# Pairing a minibinder with a strand of dihydroneopterin aldolase

A phenylalanine in a loop marks one end of this site on 7,8-dihydroneopterin aldolase, a folate biosynthesis enzyme, here from Bacteroidota. Just past its ring begins a β-strand whose backbone is available to pair with another chain.

The target sequence is: MPHTLTIELRNVRFRAFHGLYPEERQKGNDFVVNMWARYPAPALPVREISDTVDYSALFNIINTIMQEPVDLLETLVQTIGEEAVRQFPQLVEVMVSVEKLNPPIDNFEGSASVSFHAVY

The starting minibinder, 67 residues long, is: EKITLELEQTYIVTSPDGRRSFTLTFRAPVPLDEDNPEANRRKIRAAAAISRAHLGRRAAALRKALQ

Every structure and outcome described here is computed, and none has been tested at the bench.

The starting binder lays its second strand alongside the target's. Binder residues Arg19, Ser21, Thr23, Thr25 and Arg27 form backbone hydrogen bonds with target Val119, His117, Ser115, Ser113 and Ser111 respectively, an antiparallel ladder. The residues between them supply side-chain packing, from binder Arg20 and Phe22 against target Phe116 to binder Phe26 and Ala28 against that loop phenylalanine, Phe108. From the binder's helix, Arg58 and Leu62 reach target Glu74. Each mutant is made from the best design so far, the incumbent, and compared with it.

## The paired strand and the loop leading into it

The first mutant combines Thr23Leu with Phe26Met, and its predicted binding is stronger than that of the starting design. Leu23 keeps the backbone bond to target Ser115. Met26 still lies against target Phe108 and Ala112 but gives up Ile105, while binder Ile50, on the helix, comes into contact with Phe108.

A slimmer, flexible methionine may let strand and helix fit around the target ring together, although the benefit cannot be assigned to either mutation alone. Both are carried forward in the new incumbent.

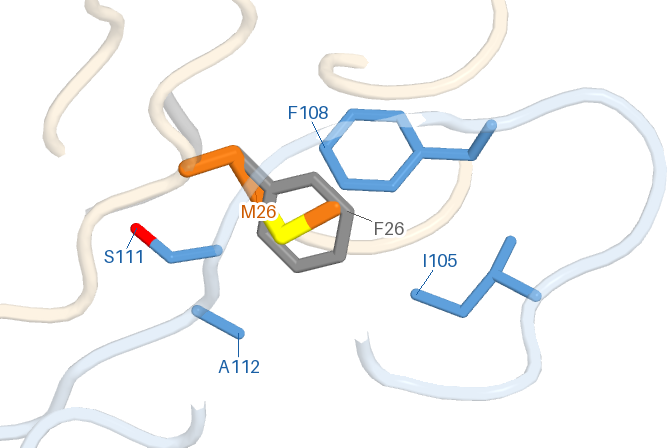
Phe26Met, with the old side chain in gray, the new one in orange, and target Ile105, Phe108, Ser111 and Ala112 in blue. Each close-up shows one of several predicted models, with close polar atoms joined by dashes; only those that persist from model to model count as bonds in the text.

Arg19Lys, in the binder loop before the strand, leaves predicted binding about the same. Lysine preserves the backbone pairing with target Val119 but lacks the additional hydrogen bond that arginine makes to that residue's main chain. The extra bond seems to be worth little, and the incumbent stays.

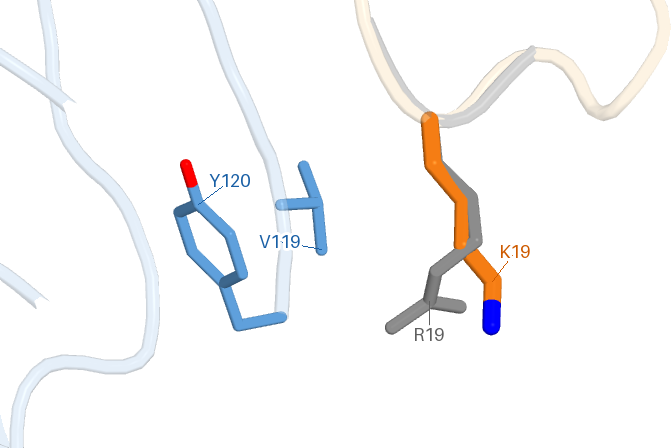
Arg19Lys beside target Val119 and Tyr120.

Thr25Phe, in the middle of the binder strand, is predicted to weaken binding and is dropped. The backbone bond from position 25 to target Ser113 survives, but nearby binder Arg27 loses its own hydrogen bond to that serine. Residues two apart project from the same face of a strand, so the bulky ring may be displacing the arginine.

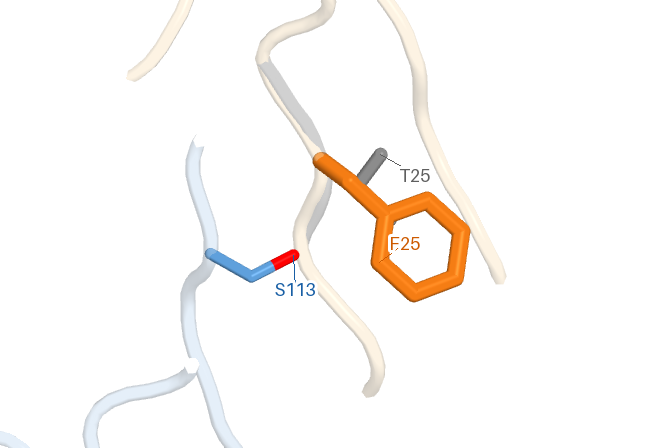
Thr25Phe opposite target Ser113.

The mutant carrying Leu23Glu and Leu24Phe scores below the incumbent. The contacts offer no explanation: position 23 still pairs with target Ser115, and position 24 still rests on Glu74 and Val114. Glutamate may suit the strand less well, or phenylalanine may be too large for the space that leucine fills. Both leucines are retained.

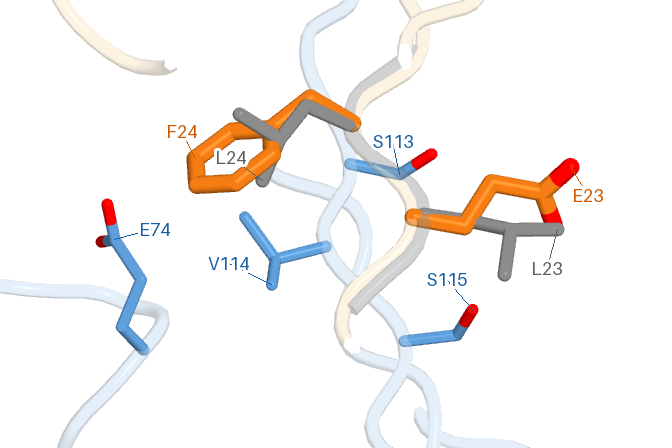
Leu23Glu and Leu24Phe with target Glu74, Ser113, Val114 and Ser115.

## Where strand and helix meet the target

Pairing Arg27Lys in the strand with Ile50Ser in the helix is computed to be unfavorable. Lys27 holds the backbone bond to target Ser111 but loses both the salt bridge to Glu99 and the hydrogen bond to Ser113. Although lysine keeps the charge, it lacks the broad guanidinium group that lets arginine engage several partners at once.

Ser50, meanwhile, exchanges isoleucine's packing against target Asn107 and Phe108 for a hydrogen bond to the backbone of Asp106. The losses at either position could account for the result, and neither mutation is kept.

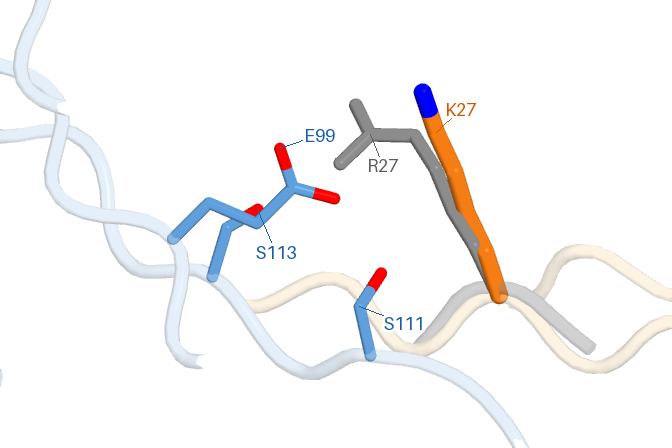
Arg27Lys with target Glu99, Ser111 and Ser113.

Ala48Ile, in the binder helix, scores level with the incumbent and is not adopted. Neither residue makes a lasting contact with the target, so the added hydrophobic surface presumably has nothing to bury itself against across the interface.

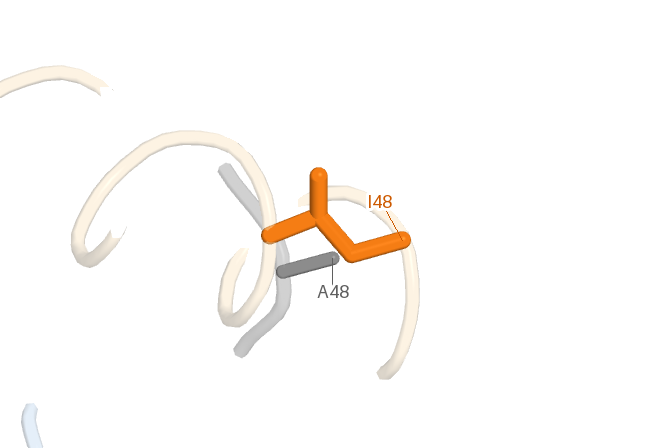
Ala48Ile, with no target residue near enough to be drawn.

With Thr25Val, predicted binding is essentially unchanged, and the threonine stays. Valine maintains the backbone bond to target Ser113 and has nearly the shape of threonine, with a methyl in place of the hydroxyl. Taken with the phenylalanine mutant, this suggests that a compact, β-branched side chain matters more here than polarity.

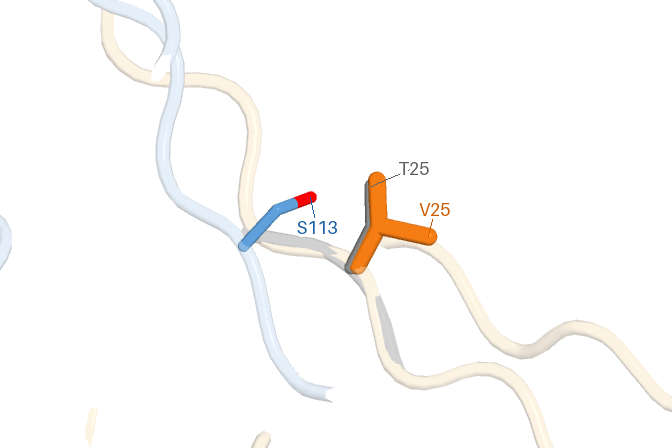
Thr25Val opposite target Ser113.

Arg19His is computed to be neutral. Histidine keeps only the backbone pairing with target Val119, and neighboring binder Arg20 picks up a contact with target Ala118. As with lysine, position 19 appears to work mainly through its main chain. The incumbent is unchanged.

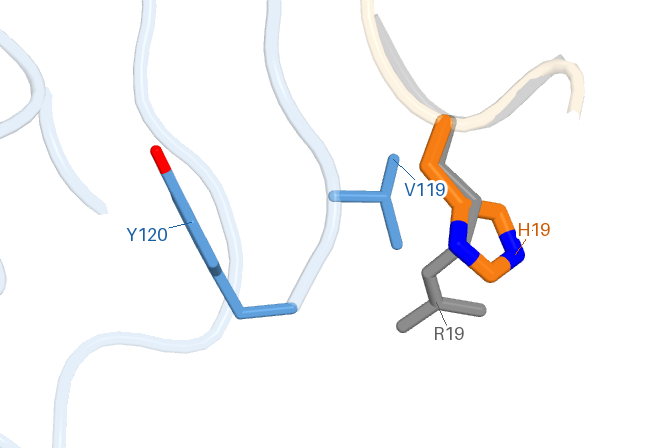
Arg19His beside target Val119 and Tyr120.

Introducing Phe22Trp together with Met26Tyr makes predicted binding weaker. Trp22 remains against target Glu74, Gln78 and Phe116, trades Val77 for Val114, and adds a hydrogen bond to the Glu74 backbone. Tyr26 reaches target Ile105 as well as Phe108 and Ala112.

The binder helix, however, loses contacts: Ile50 leaves target Phe108, and Leu62 leaves target Glu74. One reading is that larger rings on the strand hold the helix away, so that local gains carry a cost elsewhere. The effects of the two mutations cannot be separated, and both are discarded.

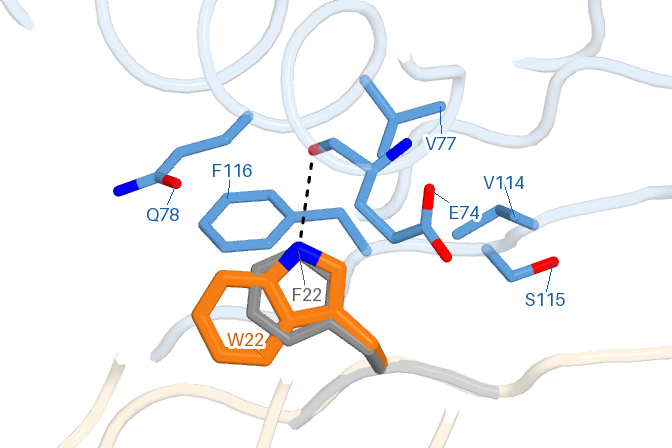
Phe22Trp among target Glu74, Val77, Gln78, Val114 and Phe116.

## The ends of the strand and its packing face

Pro29Arg, toward the far end of the binder strand, is predicted to strengthen binding. Proline only grazes target Glu109 and Gly110, whereas Arg29 forms a backbone hydrogen bond with Glu109 and so lengthens the ladder. In the helix, binder Arg58 gains a contact with target Leu72, while binder His54 loses one with target Ile105.

Proline has no amide hydrogen to donate and restricts the backbone, so removing it plausibly lets the pairing continue. The gain may owe more to that than to arginine itself, though no other replacement is tested. This mutant becomes the incumbent.

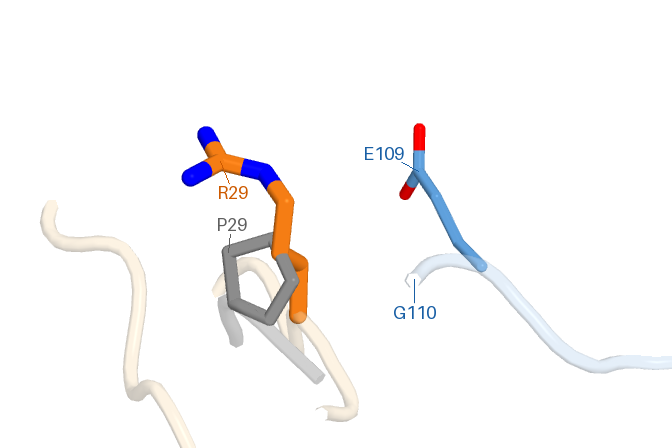
Pro29Arg next to target Glu109 and Gly110.

At the opposite end, Arg19Lys with Arg20Ile makes no clear difference to predicted binding. Lys19 pairs with target Val119 as before. In the current incumbent, Arg20 lies against target Phe116 and forms a salt bridge with Glu82; isoleucine retains the packing without the charge. That salt bridge therefore looks dispensable, but neither mutation is taken up.

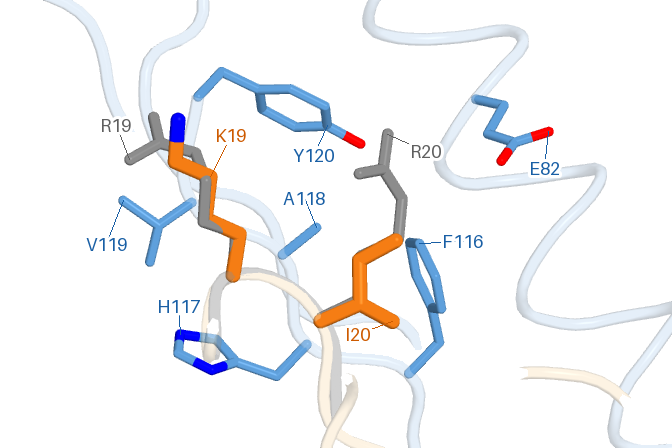
Arg19Lys and Arg20Ile with target Glu82 and the stretch from Phe116 to Tyr120.

Ala28Pro combined with Ala46Glu scores on a par with the incumbent, which stays. Pro28 touches target Phe108 as alanine does, and helix position 46 has no persistent target contact in either form. Binder Met26 gains a contact with target Ile105, and binder Arg29 with target Gly110, without evident benefit. Proline may be tolerated at 28 because this position packs against the target and supplies no rung of the ladder.

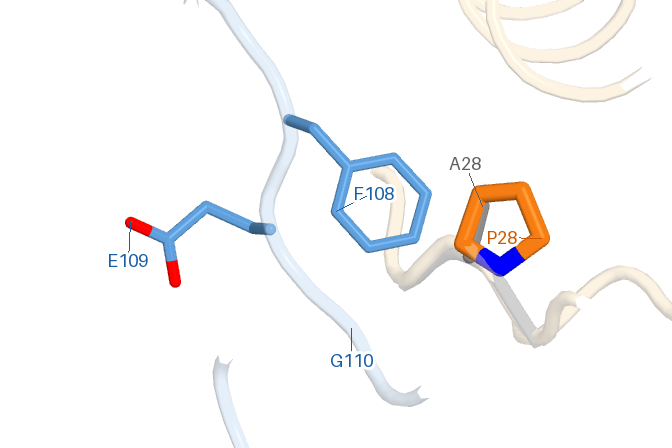
Ala28Pro with target Phe108, Glu109 and Gly110.

When Leu24Thr and Met26Ile are made together, predicted binding is far weaker. Leu24 sits against target Val114, but the shorter, polar threonine only skims that residue, Glu74 and Ser113. Ile26 keeps methionine's partners, target Phe108 and Ala112. Binder His54 regains target Ile105, and binder Arg58 loses target Leu72.

Loss of hydrophobic packing at 24 is the most visible candidate for the drop, although a stiffer, branched residue at 26 could contribute. The pair is rejected.

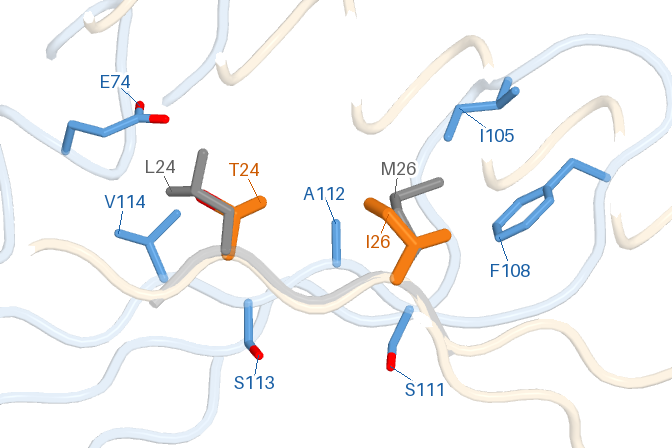
Leu24Thr and Met26Ile with target residues including Glu74, Phe108, Ala112 and Val114.

Pro31Tyr scores far below the incumbent and is not kept. Where proline makes only glancing contact with target Glu109, tyrosine forms a backbone hydrogen bond to it and lies against both Glu109 and Gly110. These contacts belong to a different placement of the binder, however, so they cannot be read as additions to the existing interface. Pro31 may help maintain the shape that supports the incumbent's arrangement.

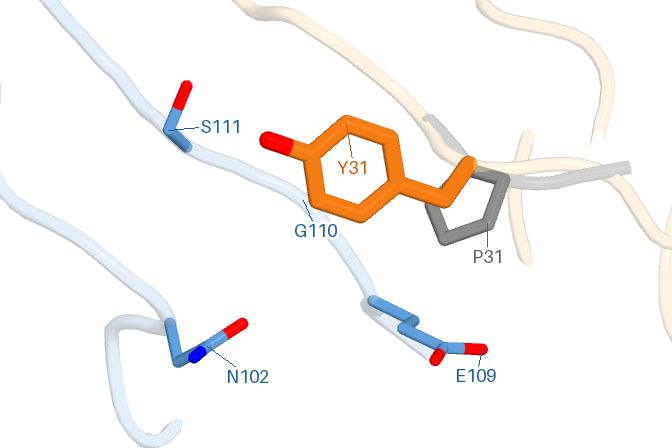
Pro31Tyr, with the old binder laid onto the new pose, near target Asn102, Glu109, Gly110 and Ser111.

Ser21Tyr is computed to be strongly unfavorable. Ser21 pairs with the backbone of target His117, but the mutant cannot be placed on the target with confidence, leaving no new contacts to interpret. A large ring might interfere with strand pairing or with the binder's own fold, though that is conjecture. The serine stays.

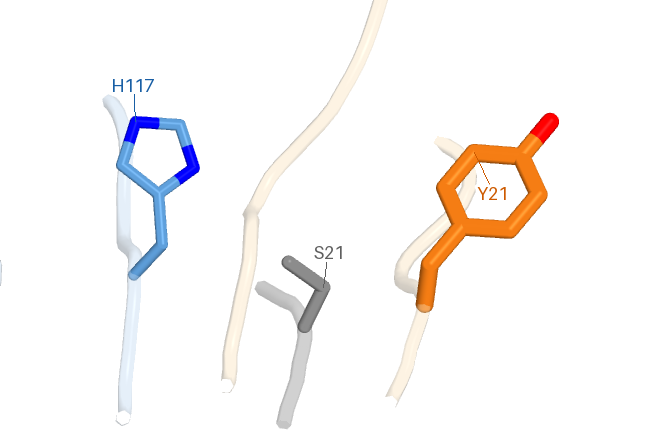
Ser21Tyr, with the mutant laid onto the earlier design's pose, beside target His117.

## The flanking loops and helix surface

Glu34Ser, in the binder loop after the strand, has no appreciable effect on predicted binding and is not carried forward. Neither residue engages the target consistently. Elsewhere, binder Arg20 loses its salt bridge to target Glu82 and binder Arg58 its contact with target Leu72, suggesting that neither interaction is essential.

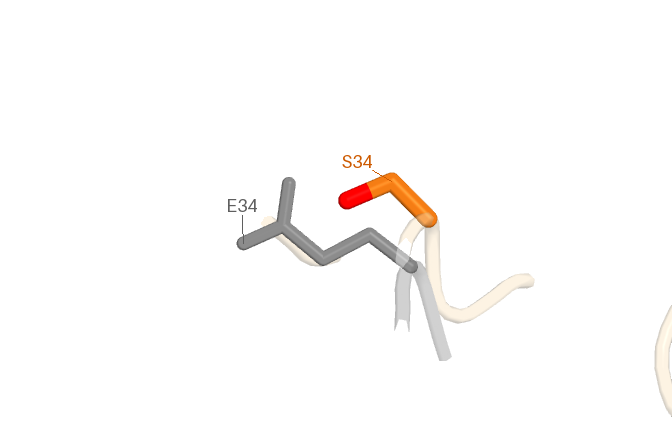
Glu34Ser, with no target residue close enough to appear.

The combination of Arg19Lys and Ala46Glu scores about the same as the incumbent. Lys19 keeps the backbone bond to target Val119, and this time Glu46 forms a hydrogen bond with target Asn107, where alanine has no stable contact. Binder Arg58 again loses target Leu72. The new bond is absent from the earlier mutant containing Glu46, so it may be marginal. Neither mutation is adopted.

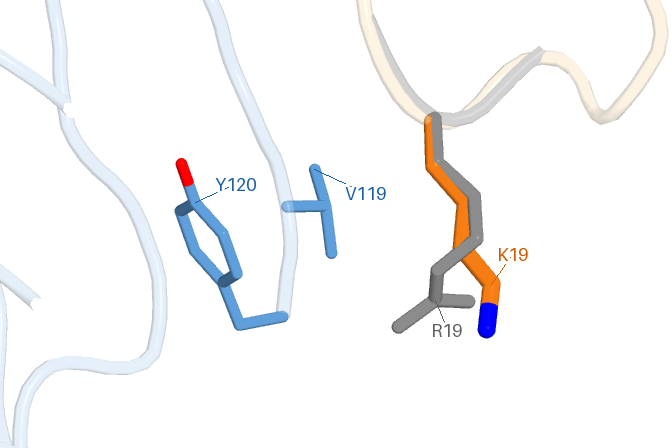
Arg19Lys in this double mutant, beside target Val119 and Tyr120.

## The interface as a whole

The best design overall carries Thr23Leu, Phe26Met and Pro29Arg. Its predicted binding is far stronger than that of the starting design, and its interface is modelled with confidence.

Its sequence is: EKITLELEQTYIVTSPDGRRSFLLTMRARVPLDEDNPEANRRKIRAAAAISRAHLGRRAAALRKALQ

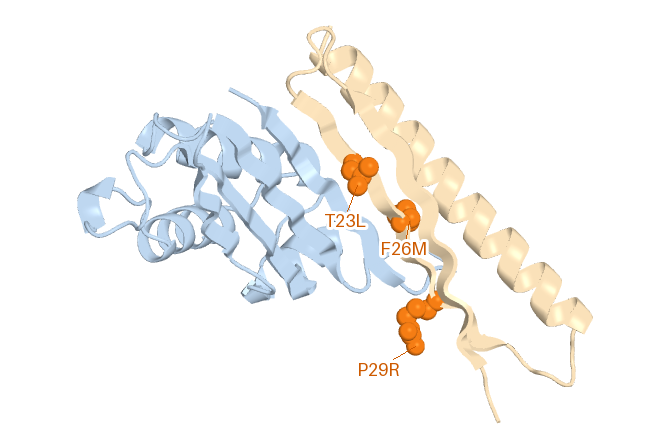
The final complex, with the target in pale blue, the binder in pale orange, and the side chains changed by Thr23Leu, Phe26Met and Pro29Arg as orange spheres.

The predictions favor a binder strand that pairs with the target all the way from Val119 to Glu109, through the backbones of binder positions 19, 21, 23, 25, 27 and 29. Position 19 accepts arginine, lysine or histidine. Small residues suit 21 and 25, with serine at the former and threonine or valine at the latter, and leucine serves at 23. Arginine is the supported choice at 27, where it reaches target Glu99 and Ser113, and position 29 appears to need a backbone free to hydrogen bond.

Between those rungs, the predictions favor hydrophobic side chains of matched size: binder Phe22 against target Val77 and Phe116, Leu24 against Val114, and Met26 and Ala28 around Phe108. The binder helix completes the surface, with Ile50 on target Phe108 and with Arg58 and Leu62 at target Glu74.

The changes to avoid, by these predictions, are aromatic rings at binder positions 21 and 25 and tyrosine in place of Pro31. With less certainty, because the mutations come in pairs, the same goes for larger rings at 22 and 26, glutamate at 23, replacing Leu24 or Arg27, isoleucine at 26, and a small polar residue at 50. Peripheral polar contacts come and go with little computed effect, so the priority is a long backbone ladder with strand and helix both seated against the target.